The target is Activator of Hsp90 ATPase homologue 1/2-like C-terminal domain-containing protein, from bacteria.

Target sequence: MPEPNVVHNTFTVERLLPQTPERVFAAFADPAKKRKWFAEGHSHEVLQFEGDFRVGGTELTRYRMSDKTPFPGVELATEGTYLDIVPNQRIVQASFMSIGGRTISTSMATIEFVRNDIGTELVLTHQAAFFEGSDGPKMREDGWRKLFDKLASTM

Starting minibinder sequence: MLSFKEVLDLFKKLKEEGKLDLKVIAKILKENGYEDLLEVLEASKNKKDIREFFKNLFKKAKEEGIADVTVFSLLASIYSDFTGDFSPQGFSDD

Here is the predicted structure of the unmutated complex.
């Protein structure tokens, strides 16, 4: 069995929103709000979502895929730590993701809330190492773009 | 005469070579005696029905005791290539 190589990647997702940076930032800062756009969905059951929004605080997400997907019963989890928080301007979070208890990636997300004349330009810069069994950079980026679509729809 | 594990290994190799499509999958299943899976695939004539085929592939892997994170990610990646619809977040919700 060949040794898998680590895939290193950085991608950026940008989303223009009509709300103010304060409103957009609150959707990340309040765990009850973040749960709705980040964790909830039709294809899985949320088993755990907990967030401690402070530098050094932990965010935990754990969910199980439903029979609405080809992969019922598969459990996915993320655990992240907030490394930097500048109110209404920037969040930095380091995370790892696992499937069935096996770590498939580690990442650092830098999220910026840039004020402009229309509202807010939300910018995610995602830097990651992807291991054997991982979704890979392309699927990860597509997932974040869909999450930002969902965020926009809940605002 | 390939085992199911060997069938999945072949899917992985062909996907890496850019040669995996539904016709190739059907041929491999037929040549190796996986008639029940072939029937599910043949019943799946559009993108909506292909979900059931992949569900049966994963179920078969579980029955054979080979369903691990690598098999999951392989099947999810192939499914995403064919449908464009599946991307949880991690594999996010769609």
């Amino acid at each position: 069995m060949p040794e898998p190589n680590v895939v290193h990647n950085t991608f950026t997702v940008e989303r223009l929103l009509p709300q103010t940076p304060e409103r957009v930032f609150a959707a990340f800062a309040d765990p009850a709000k973040k749960r709705k756009w980040f964790a909830e969905g039709h294809s899985h059951e949320v088993l755990q979502f907990e967030g401690d929004f402070r530098v050094g605080g932990t965010e935990l997400t754990r969910y199980r895929m439903s029979d609405k997907t080809p992969f019922p019963g598969v459990e996915l989890a993320t655990e992240g730590t907030y490394l930097d928080i500048v109110p209404n301007q920037r969040i930095v979070q380091a995370s790892f993701m696992s499937i069935g208890g096996r770590t498939i990636s580690t990442s650092m997300a830098t999220i910026e809330f840039v004020r402009n004349d229309i509202g807010t330009e939300l910018v995610l810069t995602h830097q990651a190492a992807f291991f054997e069994g991982s979704d890979g950079p392309k699927m990860r980026e597509d997932g974040w773009r869909k999450l930002f679509d969902k965020l926009a729809s809940t605002m | 005469m390939l085992s199911f594990k060997e069938v999945l290994d072949l899917f992985k190799k062909l996907k890496e070579e850019g040669k995996l499509d539904l016709k190739v999958i059907a041929k491999i299943l037929k040549e190796n005696g996986y008639e029940d899976l072939l029937e599910v695939l043949e019943a799946s004539k559009n993108k909506k029905d292909i979900r059931e085929f992949f569900k049966n592939l994963f179920k078969k892997a579980k029955e054979e005791g080979i369903a691990d994170v690598t098999v999951f990610s392989l099947l999810a990646s192939i499914y995403s290539d064919f449908t464009g619809d599946f991307s949880p977040q991690g594999f996010s919700d769609d």

All structures and binding outcomes here are predictions, and none has been checked by experiment.

Q: What comes of mutating the binder's alanine 76 to methionine, tyrosine 79 to leucine and aspartate 94 to asparagine? In helix 5, Ala76 touches target Phe71 and Tyr79 touches target Pro70, while Asp94 has no steady partner.

A: The result is a large predicted loss, and the mutant cannot be placed reliably on the target. Methionine may crowd Phe71, or leucine may cover Pro70 less well than a ring does, but the effects cannot be separated.

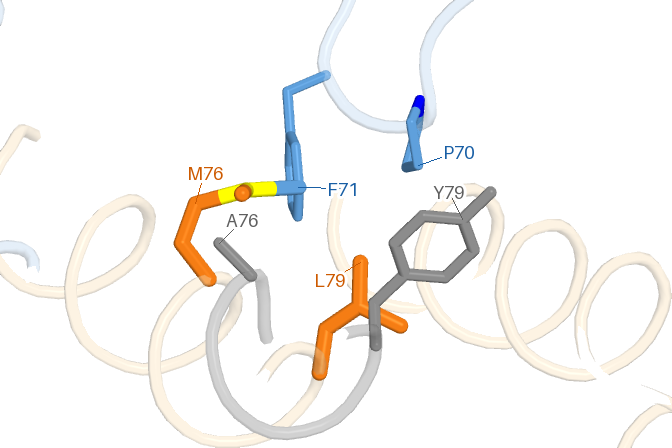
Alanine 76 to methionine and tyrosine 79 to leucine beside target Pro70 and Phe71, with old side chains gray, new ones orange and target residues blue. The close-ups each come from a single predicted structure, whose polar contacts are dashed; the text follows the consensus of the predictions, so the two can differ.

Q: Binder Pro88, in the loop after helix 5, makes no steady target contact. What happens on changing proline 88 to phenylalanine?

A: Computed binding goes up sharply, and this mutant becomes the running best. Phe88 settles among target Leu76, Met97, Ile99, Ile104, Ser134, Asp135 and Met139, and its backbone hydrogen bonds to target Tyr63. Burying a ring in this largely hydrophobic pocket probably outweighs the hydrogen bonds lost from binder Ser73 and Ser87 to the backbones of target Gly133 and Met139.

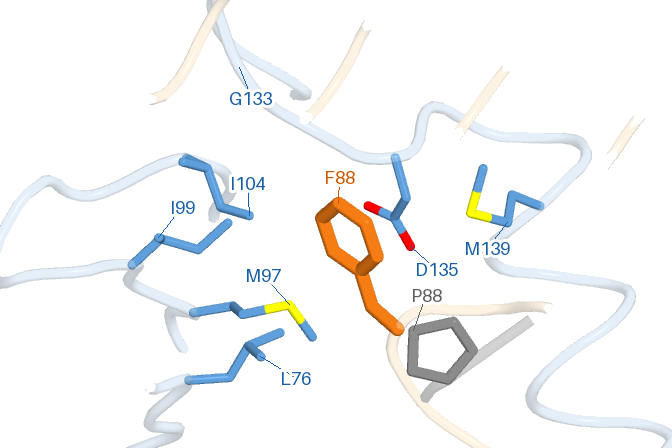
Proline 88 to phenylalanine, with target Leu76, Met97, Ile99, Ile104 and Met139.

Q: In helix 5, binder Leu75 rests against target Phe71. How does leucine 75 to phenylalanine fare?

A: It is predicted to bind worse. The ring still meets Phe71, and binder Asp81 and Gly84 even gain polar contacts with target Lys138 and Lys146. The contacts do not explain the loss.

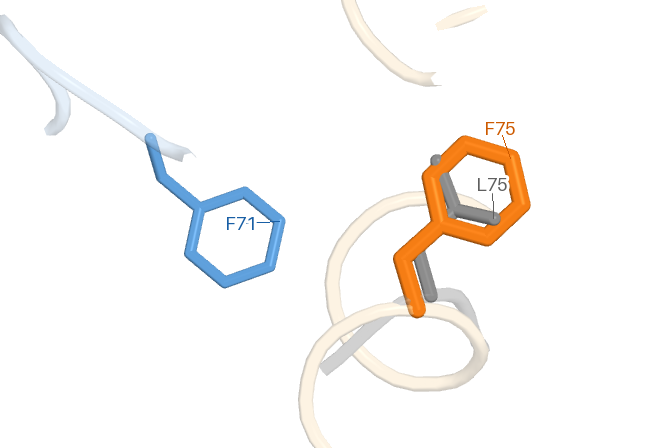
Leucine 75 to phenylalanine, next to target Phe71.

Q: What about phenylalanine 54 to leucine, in the binder's helix 4, where the ring lies against target Pro70?

A: The modelled interaction gets weaker. Leucine still reaches Pro70, but binder Arg51 and Phe86 lose touch with target Thr69. The larger, aromatic side chain may seat this target loop better.

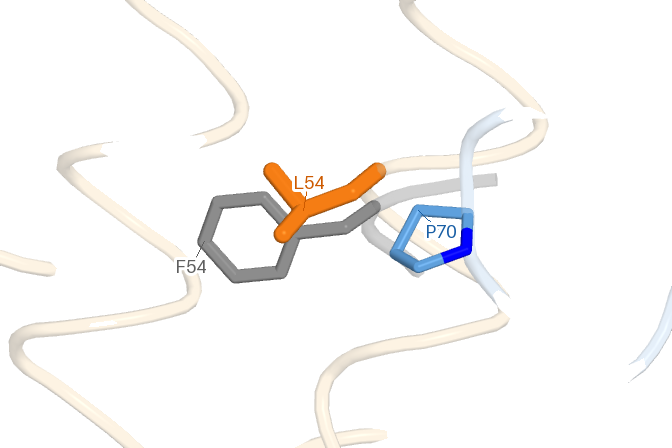
Phenylalanine 54 to leucine, next to target Pro70.

Q: The binder's loop residue Gln89 touches target Met97. What does glutamine 89 to phenylalanine do?

A: This mutant is expected to be a much weaker binder. The binder shifts, with Phe89 taking over much of the pocket that held Phe88, which moves to target Thr69 and Pro70. Binder Phe86 loses target Met65, Thr69 and Phe71. The neighboring rings seem to compete for one pocket, upsetting the rest of the loop.

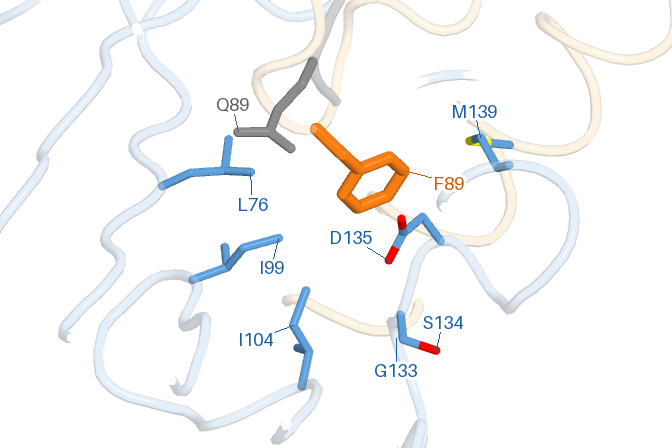
Glutamine 89 to phenylalanine, with the old binder laid onto the new pose, near target Leu76, Ile99, Ile104 and Met139.

Q: In the same loop, binder Phe86 contacts target Met65, Thr69 and Phe71. What is the effect of phenylalanine 86 to methionine?

A: Computed binding goes down steeply. Methionine keeps Met65 and Phe71 but not Thr69, while binder Phe88 loses target Ser134 and binder Phe91 loses target Ser43. A rigid ring may brace the loop in a way that a flexible chain cannot.

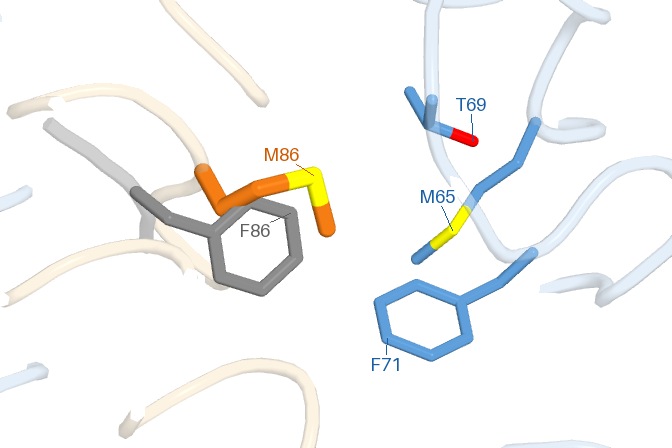
Phenylalanine 86 to methionine, with target Met65, Thr69 and Phe71.

Q: Farther along the loop, binder Phe91 touches target Ser43 and Thr69. How does phenylalanine 91 to tyrosine compare?

A: It brings a predicted loss. Tyrosine keeps the same partners, and its hydroxyl finds no hydrogen bond on the target. Elsewhere, binder Phe88 loses target Met97 while binder Ser73 and Ser80 gain contacts, so the cause is unclear.

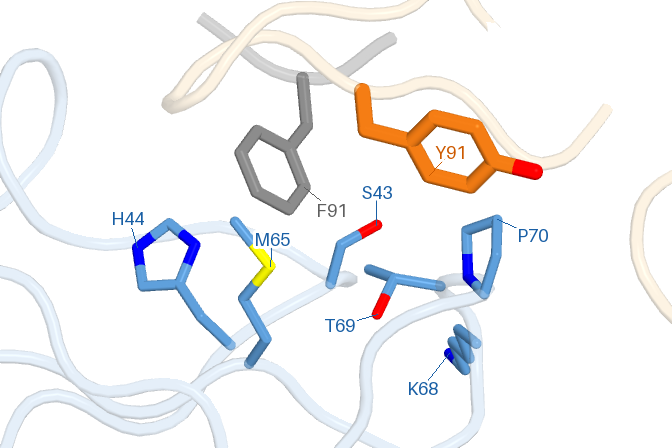
Phenylalanine 91 to tyrosine, with target Ser43, Lys68, Thr69 and Pro70.

Q: Binder Ser80, in helix 5, only grazes target Met139. What follows from serine 80 to tyrosine?

A: The mutant is predicted to bind better and becomes the running best, carrying Tyr80 along with Phe88. Tyrosine lies against target Lys138, Met139 and Asp142 and hydrogen bonds to Asp142. It probably spans a gap to this target helix that serine is too short to fill.

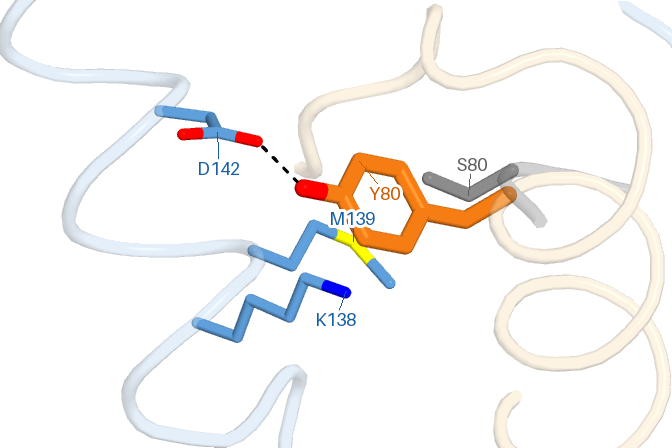
Serine 80 to tyrosine, with target Lys138, Met139 and Asp142.

Q: What if the binder takes phenylalanine 58 to valine, leucine 75 to tryptophan and glutamine 89 to methionine together? Phe58, in helix 4, touches target Phe71 and Val74, Leu75 touches target Phe71, and Gln89 now touches target Tyr63 and Met97.

A: The modelled interaction gets far weaker, and no dependable arrangement of the complex emerges. Shrinking one neighbor of Phe71 while enlarging another may spoil the fit around it, though no single mutation can be blamed.

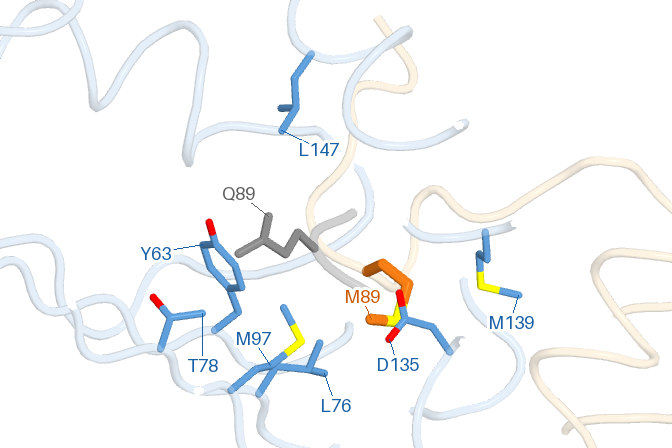
Glutamine 89 to methionine, with target Tyr63, Leu76 and Met97.

Q: Binder Lys55, in helix 4, hydrogen bonds to the backbone of target Asp67 and lies along target Pro70 and Pro72. How does lysine 55 to arginine turn out?

A: Computed binding stays about level, so the running best keeps lysine. Arginine holds Asp67 and Pro70 and adds a hydrogen bond to the backbone of target Thr69. It gives up Pro72, however, and binder Tyr80 loses its bond to target Asp142, so the changes may cancel.

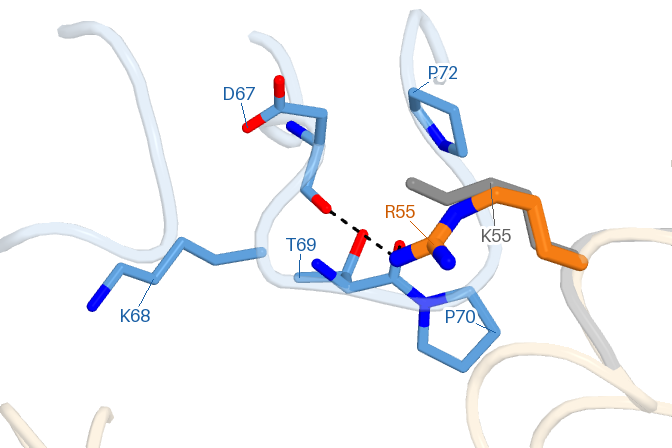
Lysine 55 to arginine, with target Asp67, Thr69, Pro70 and Pro72.

Q: In helix 5, binder Ser73 touches target Gly133 and hydrogen bonds to the backbone of target Ser134. What does serine 73 to glutamate bring?

A: A weaker binder is expected. Glutamate stays against Gly133 but lacks the hydrogen bond. A long, charged side chain may be ill suited to a spot so near the target's backbone and its acidic Glu132 and Asp135.

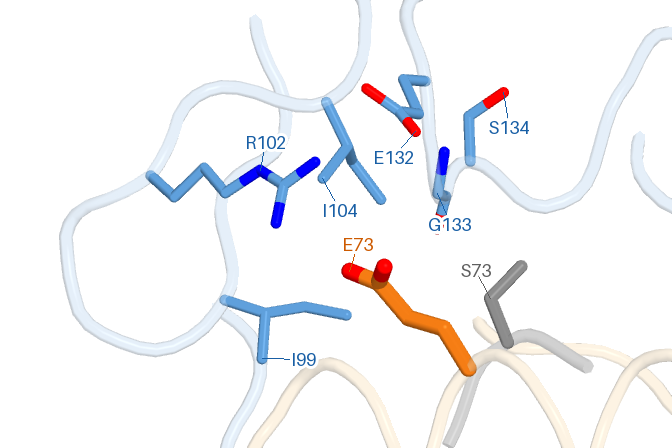
Serine 73 to glutamate, with target Glu132, Gly133 and Ser134.

Q: How does the binder respond to phenylalanine 58 to lysine, tyrosine 79 to isoleucine and phenylalanine 86 to leucine? Phe58 meets target Phe71 and Val74, Tyr79 meets target Pro70, and Phe86 meets target Met65 and Phe71.

A: It is predicted to bind far worse, and its position on the target becomes uncertain. Removing these rings together probably dismantles the hydrophobic cradle around Pro70 and Phe71, but each mutation's share is unknown.

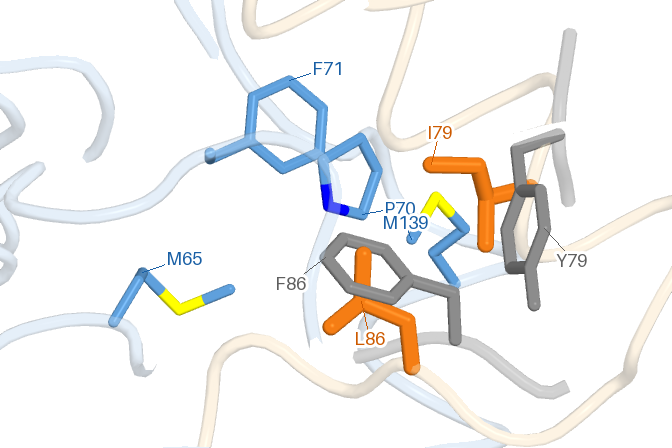
Phenylalanine 86 to leucine and tyrosine 79 to isoleucine, with target Met65, Pro70, Phe71 and Met139.

Q: Binder Ser77, in helix 5, makes only faint contact with target Met139. What about serine 77 to isoleucine?

A: The modelled interaction is essentially unchanged, and serine stays. Isoleucine merely brushes target Ser134, Asp135 and Met139, while binder Tyr80 loses target Lys138 and binder Gln89 loses target Tyr63. The extra bulk seems to bury too little to help.

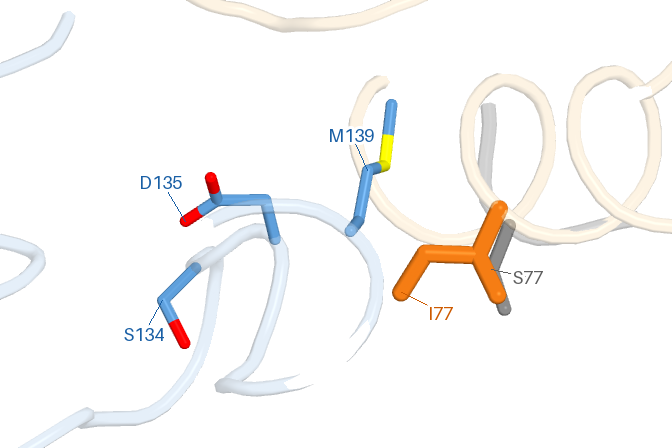
Serine 77 to isoleucine, with target Ser134, Asp135 and Met139.

Q: What results from combining tyrosine 80 to histidine, serine 92 to glutamate and aspartate 93 to proline? Binder Tyr80 touches target Lys138 and Met139 and bonds to target Asp142. Near the binder's end, Ser92 touches target Lys146 and Asp93 skims target His42.

A: The combination gives a predicted gain and becomes the running best. His80 retains Lys138, Met139 and the hydrogen bond to Asp142. Glu92 forms a salt bridge with target Lys150 and hydrogen bonds to the side chain and backbone of target His42, while Pro93 rests against target Ser43 and Lys68. A better anchored tail is a plausible reason, although none of these mutations is tested alone.

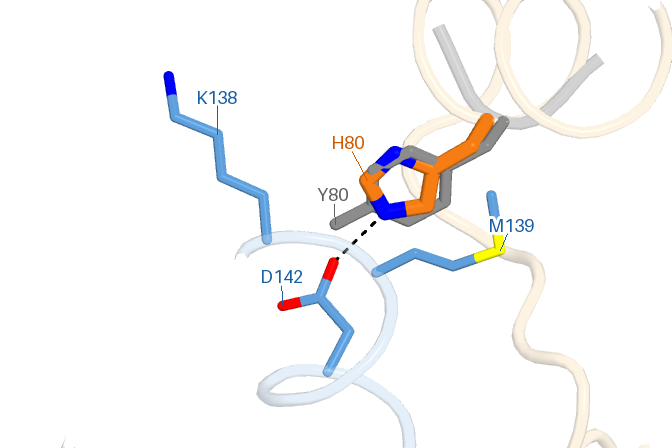
Tyrosine 80 to histidine, with target Lys138, Met139 and Asp142.

Q: Binder Phe91 now touches target Thr69 and hydrogen bonds through its backbone to target Ser43. What does phenylalanine 91 to tyrosine do in this setting?

A: Predicted binding is about the same, and the running best keeps phenylalanine. Tyrosine preserves these contacts and adds none. The same mutation gives a predicted loss in the earlier setting, so its cost appears to depend on the surrounding residues.

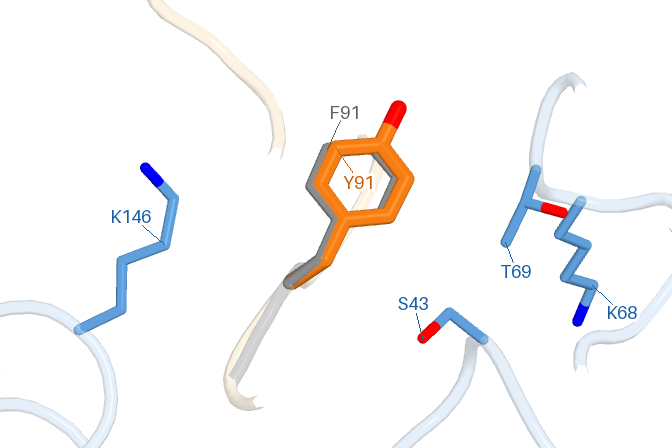
Phenylalanine 91 to tyrosine, with target Ser43, Lys68, Thr69 and Lys146.

The best design overall differs from the start by His80, Phe88, Glu92 and Pro93, and is predicted to bind far better.

Final sequence: MLSFKEVLDLFKKLKEEGKLDLKVIAKILKENGYEDLLEVLEASKNKKDIREFFKNLFKKAKEEGIADVTVFSLLASIYHDFTGDFSFQGFEPD

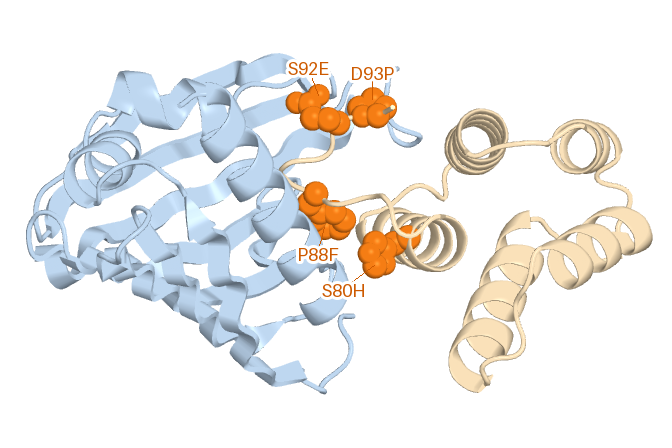
The whole final complex, with the target pale blue, the binder pale orange and the side chains that differ from the start as orange spheres.

Against this target, the predictions favor phenylalanine at binder position 88, in the pocket lined by target Leu76, Ile99, Ile104 and Met139. They also favor keeping the hydrophobic cradle around target Pro70 and Phe71. There, binder Phe86 does much better than methionine, Phe54 better than leucine, and Leu75 better than phenylalanine. Binder Phe58, Ala76 and Tyr79 belong to the same cradle, though they are changed only in combinations.

At the polar edge, the predictions favor a side chain at binder position 80 that reaches target Met139 and Asp142, such as tyrosine or histidine. Histidine is supported only together with Glu92 and Pro93, which link the binder's tail to target His42, Ser43 and Lys150. The changes to avoid, by these predictions, are a competing ring at binder position 89, glutamate in place of the small Ser73, and resizing several cradle residues at once. Arginine at 55, isoleucine at 77 and tyrosine at 91 offer the binder no predicted advantage.